Lecture Notes: A Helical Minibinder for a DUF4828 Domain

A tyrosine in a loop of the target, with a second tyrosine close by on a strand, gives this binding site its character. The target is a DUF4828 domain-containing protein from Lactobacillus selangorensis, and the binder is a helical minibinder of 84 residues. Every structure and every effect on binding described here is a computed estimate that no experiment has yet checked.

Target sequence: MGTIFGRHTAKAKRPAQDELAQAYVGIWHFVDGPTNKKHSLQILSNLSIKLDGQVLDGQIIGVTITTLTFLDHYGYQLKINADETGPYEIYDEAEDRSYQILKPPAPKTEPDDSKAAPQ

Starting binder sequence: QELSIDARRRRRIVEDAIEFYRLVQAGIYDPNDPEIKKAARRILSRLRAVASHSPPYSADLLEFLRDNGMDFDELLEFFEELAQ

A model of the two together, with the target as the first chain:
Amino acid sequence: MGTIFGRHTAKAKRPAQDELAQAYVGIWHFVDGPTNKKHSLQILSNLSIKLDGQVLDGQIIGVTITTLTFLDHYGYQLKINADETGPYEIYDEAEDRSYQILKPPAPKTEPDDSKAAPQ
Amino acid sequence: QELSIDARRRRRIVEDAIEFYRLVQAGIYDPNDPEIKKAARRILSRLRAVASHSPPYSADLLEFLRDNGMDFDELLEFFEELAQ
């Protein structure tokens, strides 16, 4: 016979983890230092991950407010570190290398040279 | 052409396996050491993941293996024996 027990609890757990992962959704650009090539890591709202436009085989195995961990089908982890401004660093276990996520330039005009523009 | 990141991962897995194989053949890694066997099991798992993506490997991976005097299936067999 059918059973209805426990459905609400299971659904609540899944949406909460998915909500944490939504903080990582976006397109994150970085530079591969040895090649000096710009790359992109895209995390979509359905939580699939694309690297340079190519979907990676694997799955997210852990999410916190400071980390998202993806396990690829080779058994290597990809870790995205985040702070209050969002994702800032990608660790790629396969390369044993960390990459800094490129961010829009912050305004740097705080009182270093605040002269009035000529008119 | 430059390799995709996925192709670089496959290349790295094979490179690490060849290096490990050479260290065992040179007598630097002891094949009876439990820590060497544990490391070999990790490499074997990654080699099996490379193999599971359809057996015809990319032309550049096959060329890399030939340039190093290695055959992928023989490398896989080596690690299967070592990892026991």
């Amino acid at each position: 016979m059918g059973t209805i027990f426990g459905r609400h609890t299971a659904k609540a757990k899944r949406p909460a983890q998915d909500e944490l992962a939504q903080a990582y959704v976006g397109i994150w650009h970085f530079v591969d230092g040895p090649t000096n090539k710009k790359h992109s890591l895209q995390i979509l709202s359905n939580l699939s991950i694309k690297l340079d436009g190519q979907v990676l085989d694997g799955q997210i195995i852990g999410v916190t407010i400071t980390t998202l961990t993806f396990l690829d089908h080779y058994g290597y982890q990809l870790k995205i570190n985040a702070d209050e401004t969002g994702p800032y660093e990608i660790y790629d276990e396969a390369e044993d290398r960390s990459y800094q996520i490129l961010k829009p330039p912050a305004p740097k005009t705080e009182p270093d040279d605040s002269k009035a523009a000529p008119q | 052409q430059e390799l995709s990141i996925d192709a670089r991962r496959r290349r790295r897995i094979v490179e690490d396996a060849i290096e490990f194989y050479r260290l065992v053949q040179a007598g630097i890694y002891d094949p009876n050491d439990p820590e060497i066997k544990k490391a070999a099991r990790r490499i074997l798992s990654r080699l099996r993941a490379v193999a599971s993506h359809s057996p015809p490997y990319s032309a550049d991976l096959l060329e890399f293996l030939r340039d190093n005097g290695m055959d992928f299936d023989e490398l896989l067999e080596f690690f299967e024996e070592l990892a026991q």

On the target, the loop tyrosine is Tyr74, next to His73, and the strand tyrosine is Tyr76, just past Gly75. Acidic residues surround them: Asp72, Asp92, Glu93, Glu95 and Asp96. Leu51 and Leu56 add a greasy patch. The starting binder has no reliable modeled placement on this surface, so its contacts cannot be read. At each step, mutations are made in the parent, the best design so far, and are carried forward only if the new design is predicted to bind better.

1. Glycine in place of Ala49, on the binder's helix 2. Predicted affinity decreases, and the parent stays. Neither design is placed reliably, so contacts explain nothing here. One possible reason is that glycine, having no side chain, makes a helix more flexible.

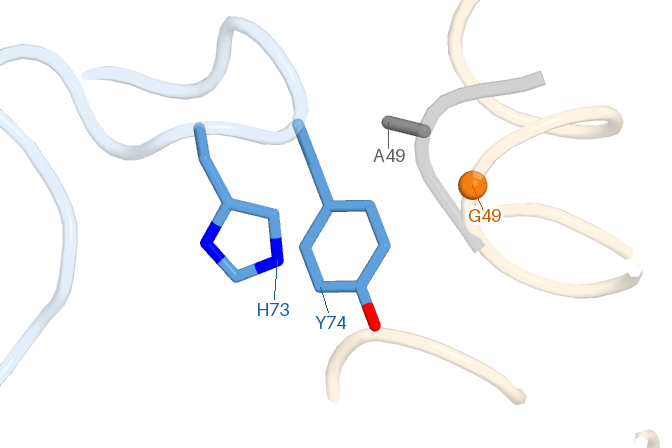
Glycine in place of the binder's Ala49, near target residues His73 and Tyr74; the old side chain is gray, the new one orange and the target blue. Here and below, any dashes link polar atoms that lie close in one sampled model; the discussion ignores those that don't recur across predictions.

2. Proline in place of Arg9, on helix 1, and threonine in place of Ala49. The pair is predicted to be harmful, so the parent is kept. Again there is no dependable placement before or after. Proline fits poorly inside a helix, which may be part of the trouble, but the two mutations are not separated.

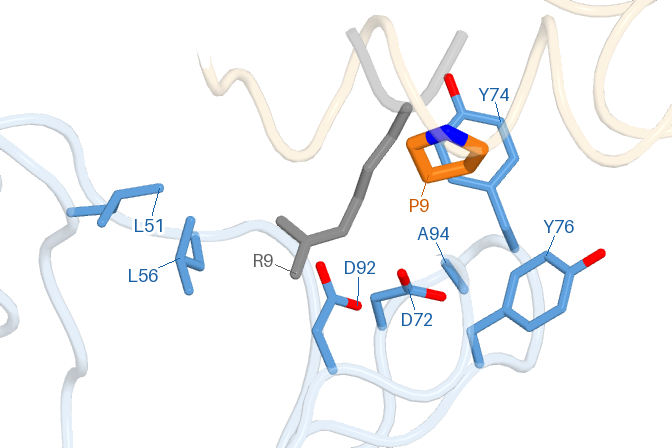
Proline in place of the binder's Arg9, with target residues including Asp72, Tyr74 and Asp92.

3. Lysine in place of Arg9 and proline in place of Asp16, both on helix 1. Predicted affinity decreases once more, and neither mutation is kept. The models show no trustworthy contacts to compare. Lysine preserves the positive charge at position 9, so the proline is the more drastic change, though its share of the harm is unknown.

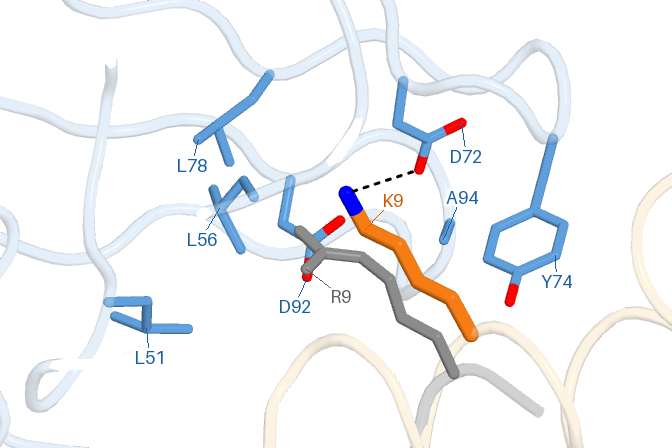
Lysine in place of the binder's Arg9, with target residues including Asp72, Tyr74 and Asp92.

4. Methionine in place of Glu2, in the loop before helix 1, and glycine in place of Asp6, on the helix itself. This step is predicted to be harmful, and the parent is unchanged. Contacts cannot be read on either side of the comparison. Both mutations remove a negative charge, and glycine may also loosen the helix.

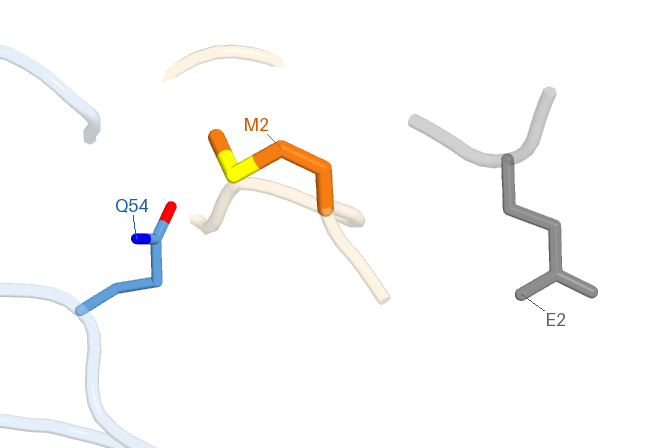
Methionine in place of the binder's Glu2, near target residue Gln54, with the old binder laid onto the new pose.

5. Valine in place of Ile5, on helix 1, and threonine in place of His53, in a loop. Predicted affinity increases, and this design becomes the parent. The binder now has a readable placement: Val5 rests against the target's Leu51 and Gln54, and its backbone hydrogen-bonds to Gln54. Thr53 only grazes Tyr74. Valine's small greasy side chain plausibly suits Leu51, but the pair is tested only together.

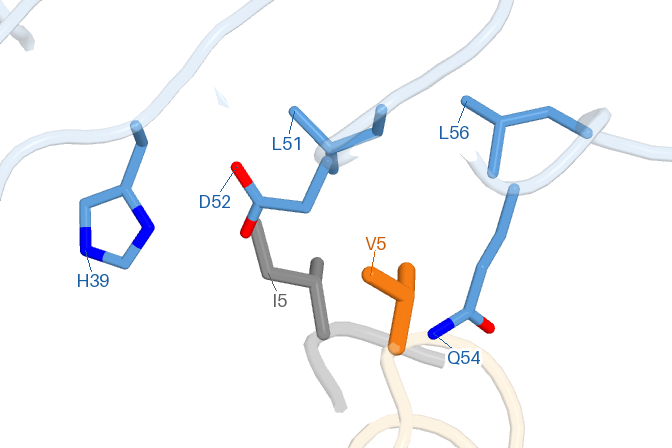
Valine in place of the binder's Ile5, with target residues including Leu51, Gln54 and Leu56.

6. Glutamine in place of Arg10, on helix 1, and glutamate in place of Arg46, on helix 2. Predicted affinity decreases sharply, and the parent stays. In the parent, Arg10 lies against Tyr74. Arg46 touches both tyrosines, forms a salt bridge with Glu93, and its side chain hydrogen-bonds to the backbone of Tyr74 and Gly75. The variant has no reliable placement. Glutamate would probably be repelled by Glu93.

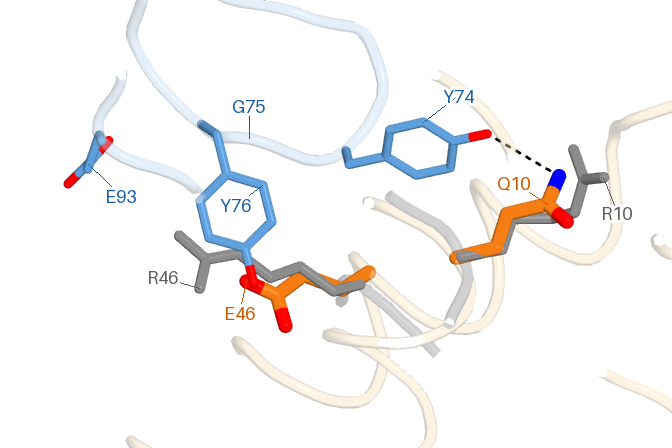
Glutamate in place of the binder's Arg46 and glutamine in place of Arg10, with target residues Tyr74, Gly75, Tyr76 and Glu93.

7. Leucine in place of Val5 and serine in place of Arg9. Together they are predicted to be very harmful, and the parent is retained. Arg9 had formed salt bridges with Asp72 and Asp92 while touching Tyr74 and Ala94; Val5 had its contacts with Leu51 and Gln54. None of this can be traced in the variant. Serine carries no charge to pair with the aspartates, a likely but unisolated cost.

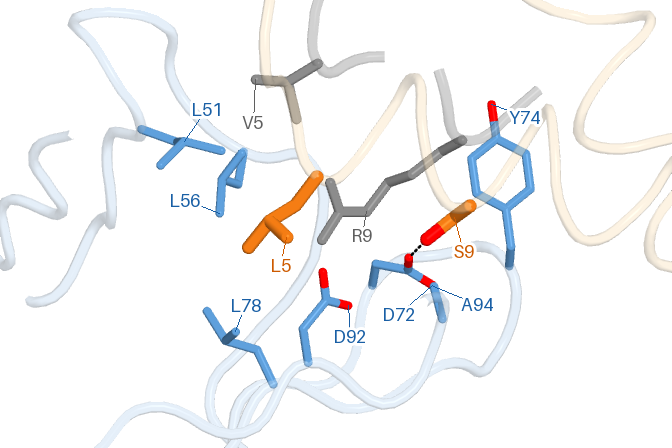
Serine in place of the binder's Arg9 and leucine in place of Val5, with target residues including Leu51, Asp72, Tyr74 and Asp92.

8. Lysine in place of Arg9 and leucine in place of Arg46. The predicted loss of affinity is large, and the parent does not change. The variant's placement is unreliable, so the parent's contacts at both positions are no longer supported. Leucine cannot form Arg46's salt bridge with Glu93 or its hydrogen bonds, which may matter here, though lysine at 9 could contribute.

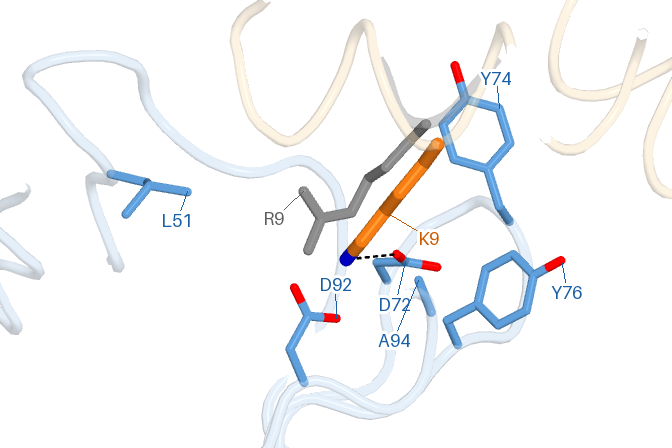
Lysine in place of the binder's Arg9, with target residues including Asp72, Tyr74, Tyr76 and Asp92.

9. Histidine in place of Asp16, on helix 1. The mutation is predicted to be harmless, leaving affinity about the same, and it is not carried forward. Asp16 makes only slight contact with Tyr76, whereas His16 hydrogen-bonds to it. Arg8 also gains a salt bridge with the target's Asp52. The contacts do not explain why these gains bring no predicted benefit.

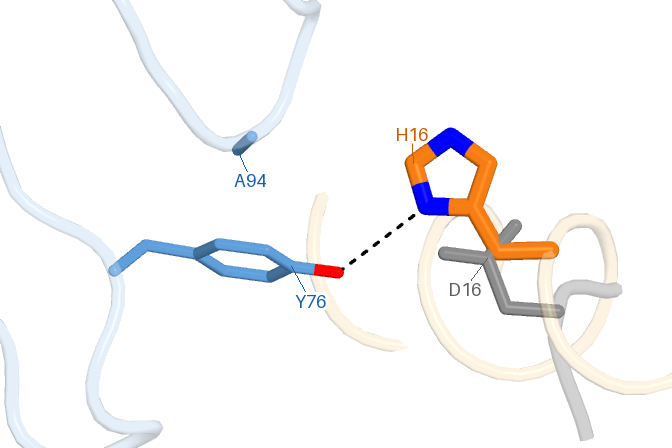
Histidine in place of the binder's Asp16, with target residues Tyr76 and Ala94.

10. Lysine in place of Gln1, in the leading loop, and tyrosine in place of Asp6. Predicted affinity decreases, and the parent holds. Gln1 has no lasting contact with the target, while Asp6 touches Tyr74 and hydrogen-bonds to it. The variant is not placed reliably. Tyrosine is much bulkier than aspartate and lacks its charge, so it may not fit the same spot.

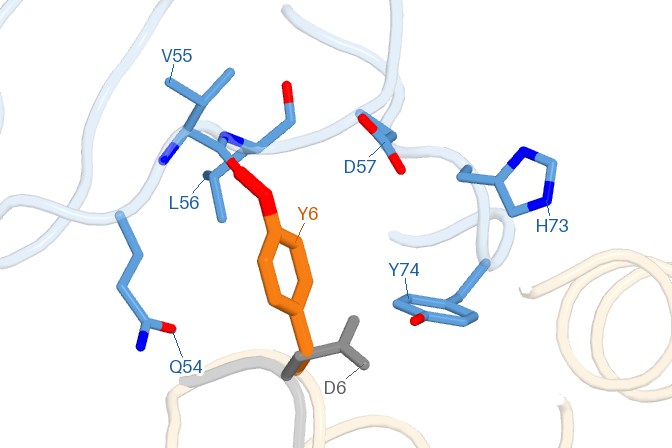
Tyrosine in place of the binder's Asp6, with target residues including Leu56, His73 and Tyr74.

11. Proline in place of Val5 and tryptophan in place of Arg12, both on helix 1. The pair is predicted to be strongly harmful, and the parent remains. Val5's contacts with Leu51 and Gln54 and Arg12's salt bridge with Glu95 have no dependable counterpart in the variant. Tryptophan has no charge to offer Glu95, a probable part of the loss.

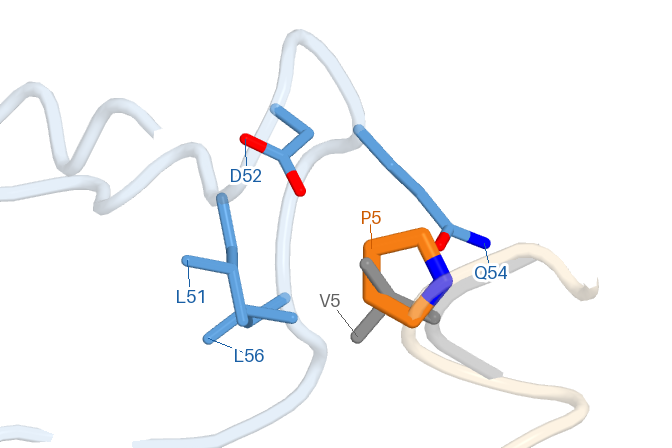
Proline in place of the binder's Val5, with target residues Leu51, Asp52, Gln54 and Leu56.

12. Histidine in place of Asp6 and leucine in place of Arg9. Predicted affinity falls a long way, and neither mutation is kept. The parent's Asp6 hydrogen bond to Tyr74 and Arg9 salt bridges with Asp72 and Asp92 cannot be found in a reliable placement of the variant. Histidine lacks aspartate's carboxylate, which may weaken the link to Tyr74.

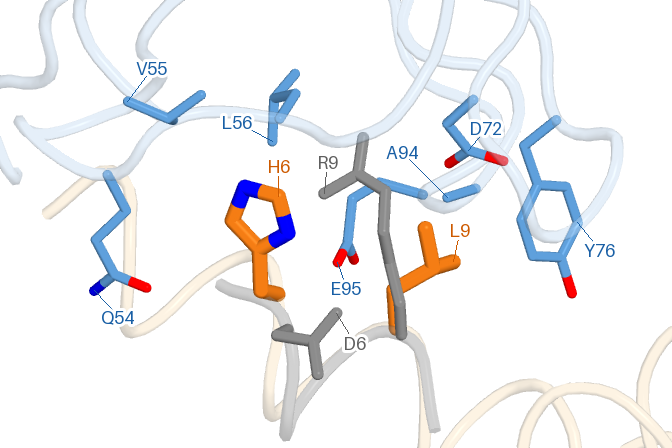
Leucine in place of the binder's Arg9 and histidine in place of Asp6, with target residues including Asp72 and Tyr76 and the variant laid onto the earlier design's pose.

13. Lysine in place of Arg12 and glycine in place of Ala49. This combination is predicted to be very harmful, and the parent stays. Arg12 pairs with Glu95, and Ala49 touches Tyr74; the variant shows no trustworthy contacts. Glycine has no methyl group to meet Tyr74, and it was also predicted harmful alone in step 1. Lysine's share remains open.

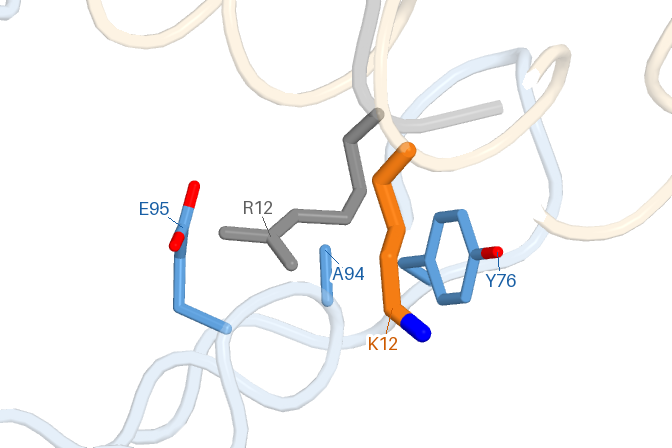
Lysine in place of the binder's Arg12, with target residues Tyr76, Ala94 and Glu95.

14. Leucine in place of Arg9, now by itself. Predicted affinity is essentially unchanged, and the parent is kept. The salt bridges with Asp72 and Asp92 disappear, but Leu9 rests against Tyr74 and Tyr76, and Val5 gains contact with Leu56. Greasy contact with the tyrosines may compensate for the lost charge pairs. The large loss in step 12 therefore points to His6, or to the combination.

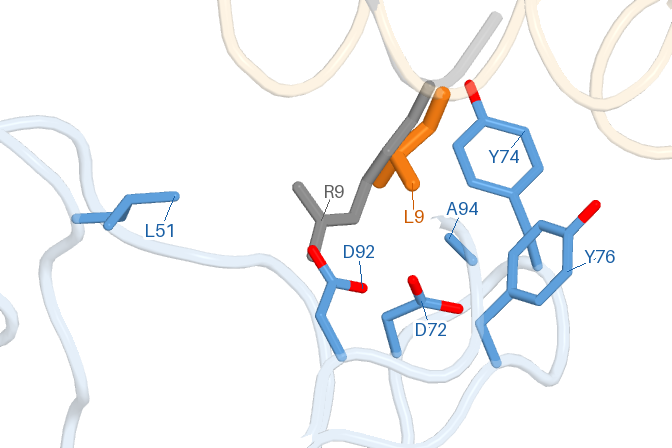
Leucine in place of the binder's Arg9, with target residues including Asp72, Tyr74, Tyr76 and Asp92.

15. Valine in place of Ile13, on helix 1. Predicted affinity increases greatly, and the mutation joins the parent. Both side chains touch Tyr74 and Tyr76, but Val13's backbone also hydrogen-bonds to Tyr76. Asp16 gains a hydrogen bond to Tyr76, while Arg12 exchanges its salt bridge with Glu95 for contact with Ala94. Valine's smaller size may let the helix settle better against the tyrosines.

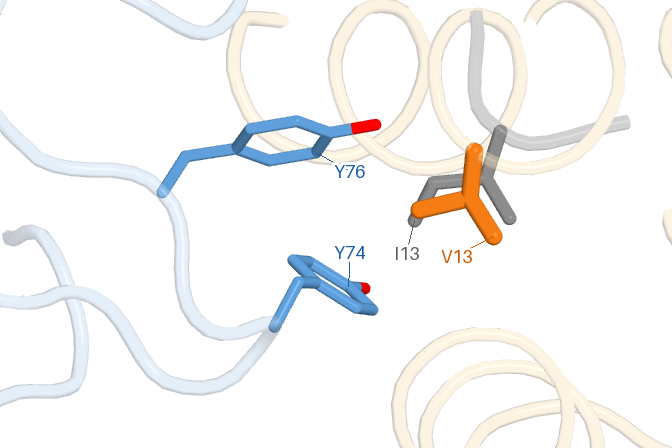
Valine in place of the binder's Ile13, with target residues Tyr74 and Tyr76.

16. Histidine in place of Asp16 and histidine in place of Phe79, on helix 4. The pair is predicted to be very helpful, and this design becomes the parent. His16 hydrogen-bonds to Tyr76 and Asp96 and lies against Tyr76 and Ala94. Arg12 gains salt bridges with Glu95 and Asp96, and Arg9 trades Ala94 for Leu56. Removing Asp16's negative charge from this acidic area may help. Position 79 has no lasting target contact before or after, and its contribution is not isolated.

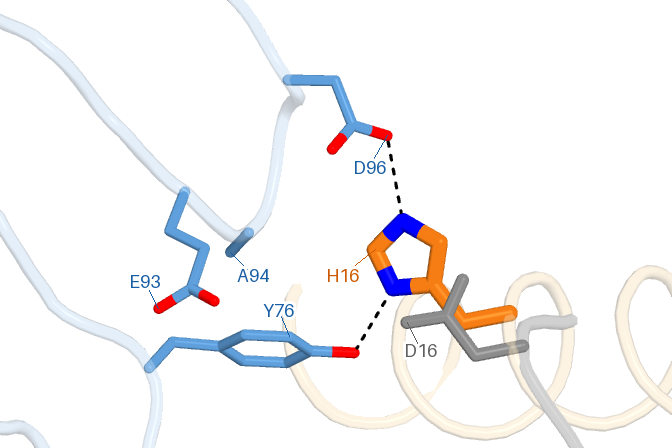
Histidine in place of the binder's Asp16, with target residues Tyr76, Glu93, Ala94 and Asp96.

17. Histidine in place of Arg10 and threonine in place of Arg12. Predicted affinity decreases sharply, and the parent stands. His10 still touches Tyr74 and adds a hydrogen bond to it. Thr12 keeps only contact with Ala94 and a hydrogen bond to Glu95, losing the salt bridges with Glu95 and Asp96. Arg8 also loses its salt bridge with Glu95. Threonine's lack of charge is a likely cause, though the pair is not separated.

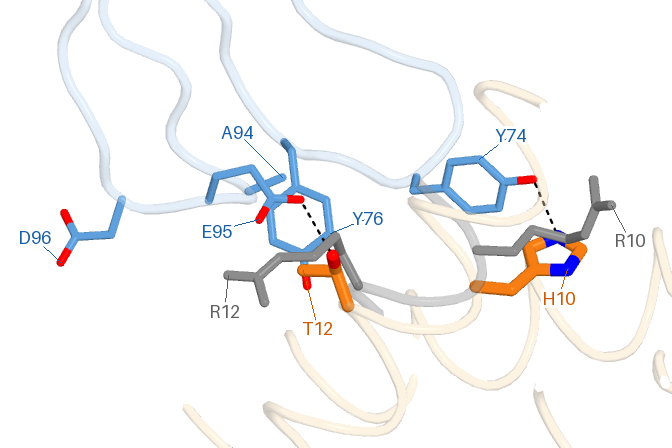
Threonine in place of the binder's Arg12 and histidine in place of Arg10, with target residues including Tyr74, Glu95 and Asp96.

18. Tyrosine in place of Gln1 and glutamine in place of Arg8. The two are predicted to be very harmful together, and the parent is unchanged. Position 1 lacks a steady contact either way. Arg8's salt bridge with Glu95 is lost, as are the links from Arg12 and His16 to Asp96. Uncharged glutamine cannot replace that salt bridge, which probably contributes.

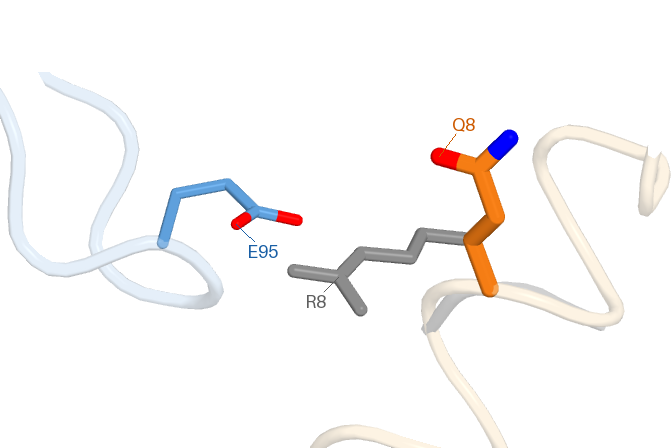
Glutamine in place of the binder's Arg8, near target residue Glu95.

19. Lysine in place of Arg12 and asparagine in place of His16. Predicted affinity decreases, and neither mutation is carried forward. Lys12 keeps a salt bridge with Glu95 but loses the one with Asp96. Asn16 still hydrogen-bonds to Tyr76, and its side chain reaches the backbone of Ala94, but it gives up the bond to Asp96 and the contact against Tyr76. Asparagine has no aromatic ring to lay against the tyrosine, a possible reason.

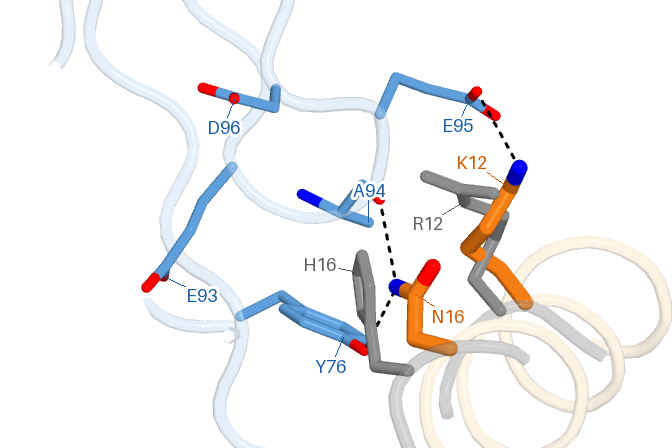
Lysine in place of the binder's Arg12 and asparagine in place of His16, with target residues including Tyr76, Glu95 and Asp96.

The best design overall is the one from step 16, predicted to bind far better than the starting binder. It carries Val5, Thr53, Val13, His16 and His79.

Final binder sequence: QELSVDARRRRRVVEHAIEFYRLVQAGIYDPNDPEIKKAARRILSRLRAVASTSPPYSADLLEFLRDNGMDFDELLEFHEELAQ

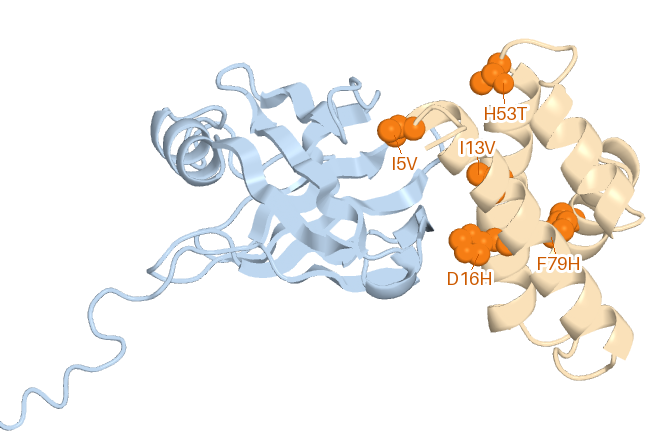
The whole final complex, with the target pale blue, the binder pale orange, and the side chains that differ from the start shown as orange spheres.

What does this target want from a binder? The predictions favor a helix 1 that carries most of the interface, supported by helix 2. Small greasy side chains suit positions 5 and 13: valine at 13 has the clearest support, because it was tested alone, while valine at 5 arrived with another mutation. Arginines at 8, 12 and 46 match the acids Glu93, Glu95 and Asp96. Every replacement tried there is predicted to be harmful, including lysine at 12, but always alongside a second mutation.

Position 9 is more forgiving, since leucine alone does about as well as arginine. Asp6 and Arg10 both meet Tyr74, and the predictions favor keeping them, with the same caution about paired tests. Histidine at 16 looks favorable in the final setting, although alone in an earlier parent it changed nothing. At 49, a small alanine beside Tyr74 is preferred to glycine.

The predictions advise against removing positive charge opposite the acids, placing glutamate near Glu93, or putting proline in helix 1, though each of these was tested only in combination.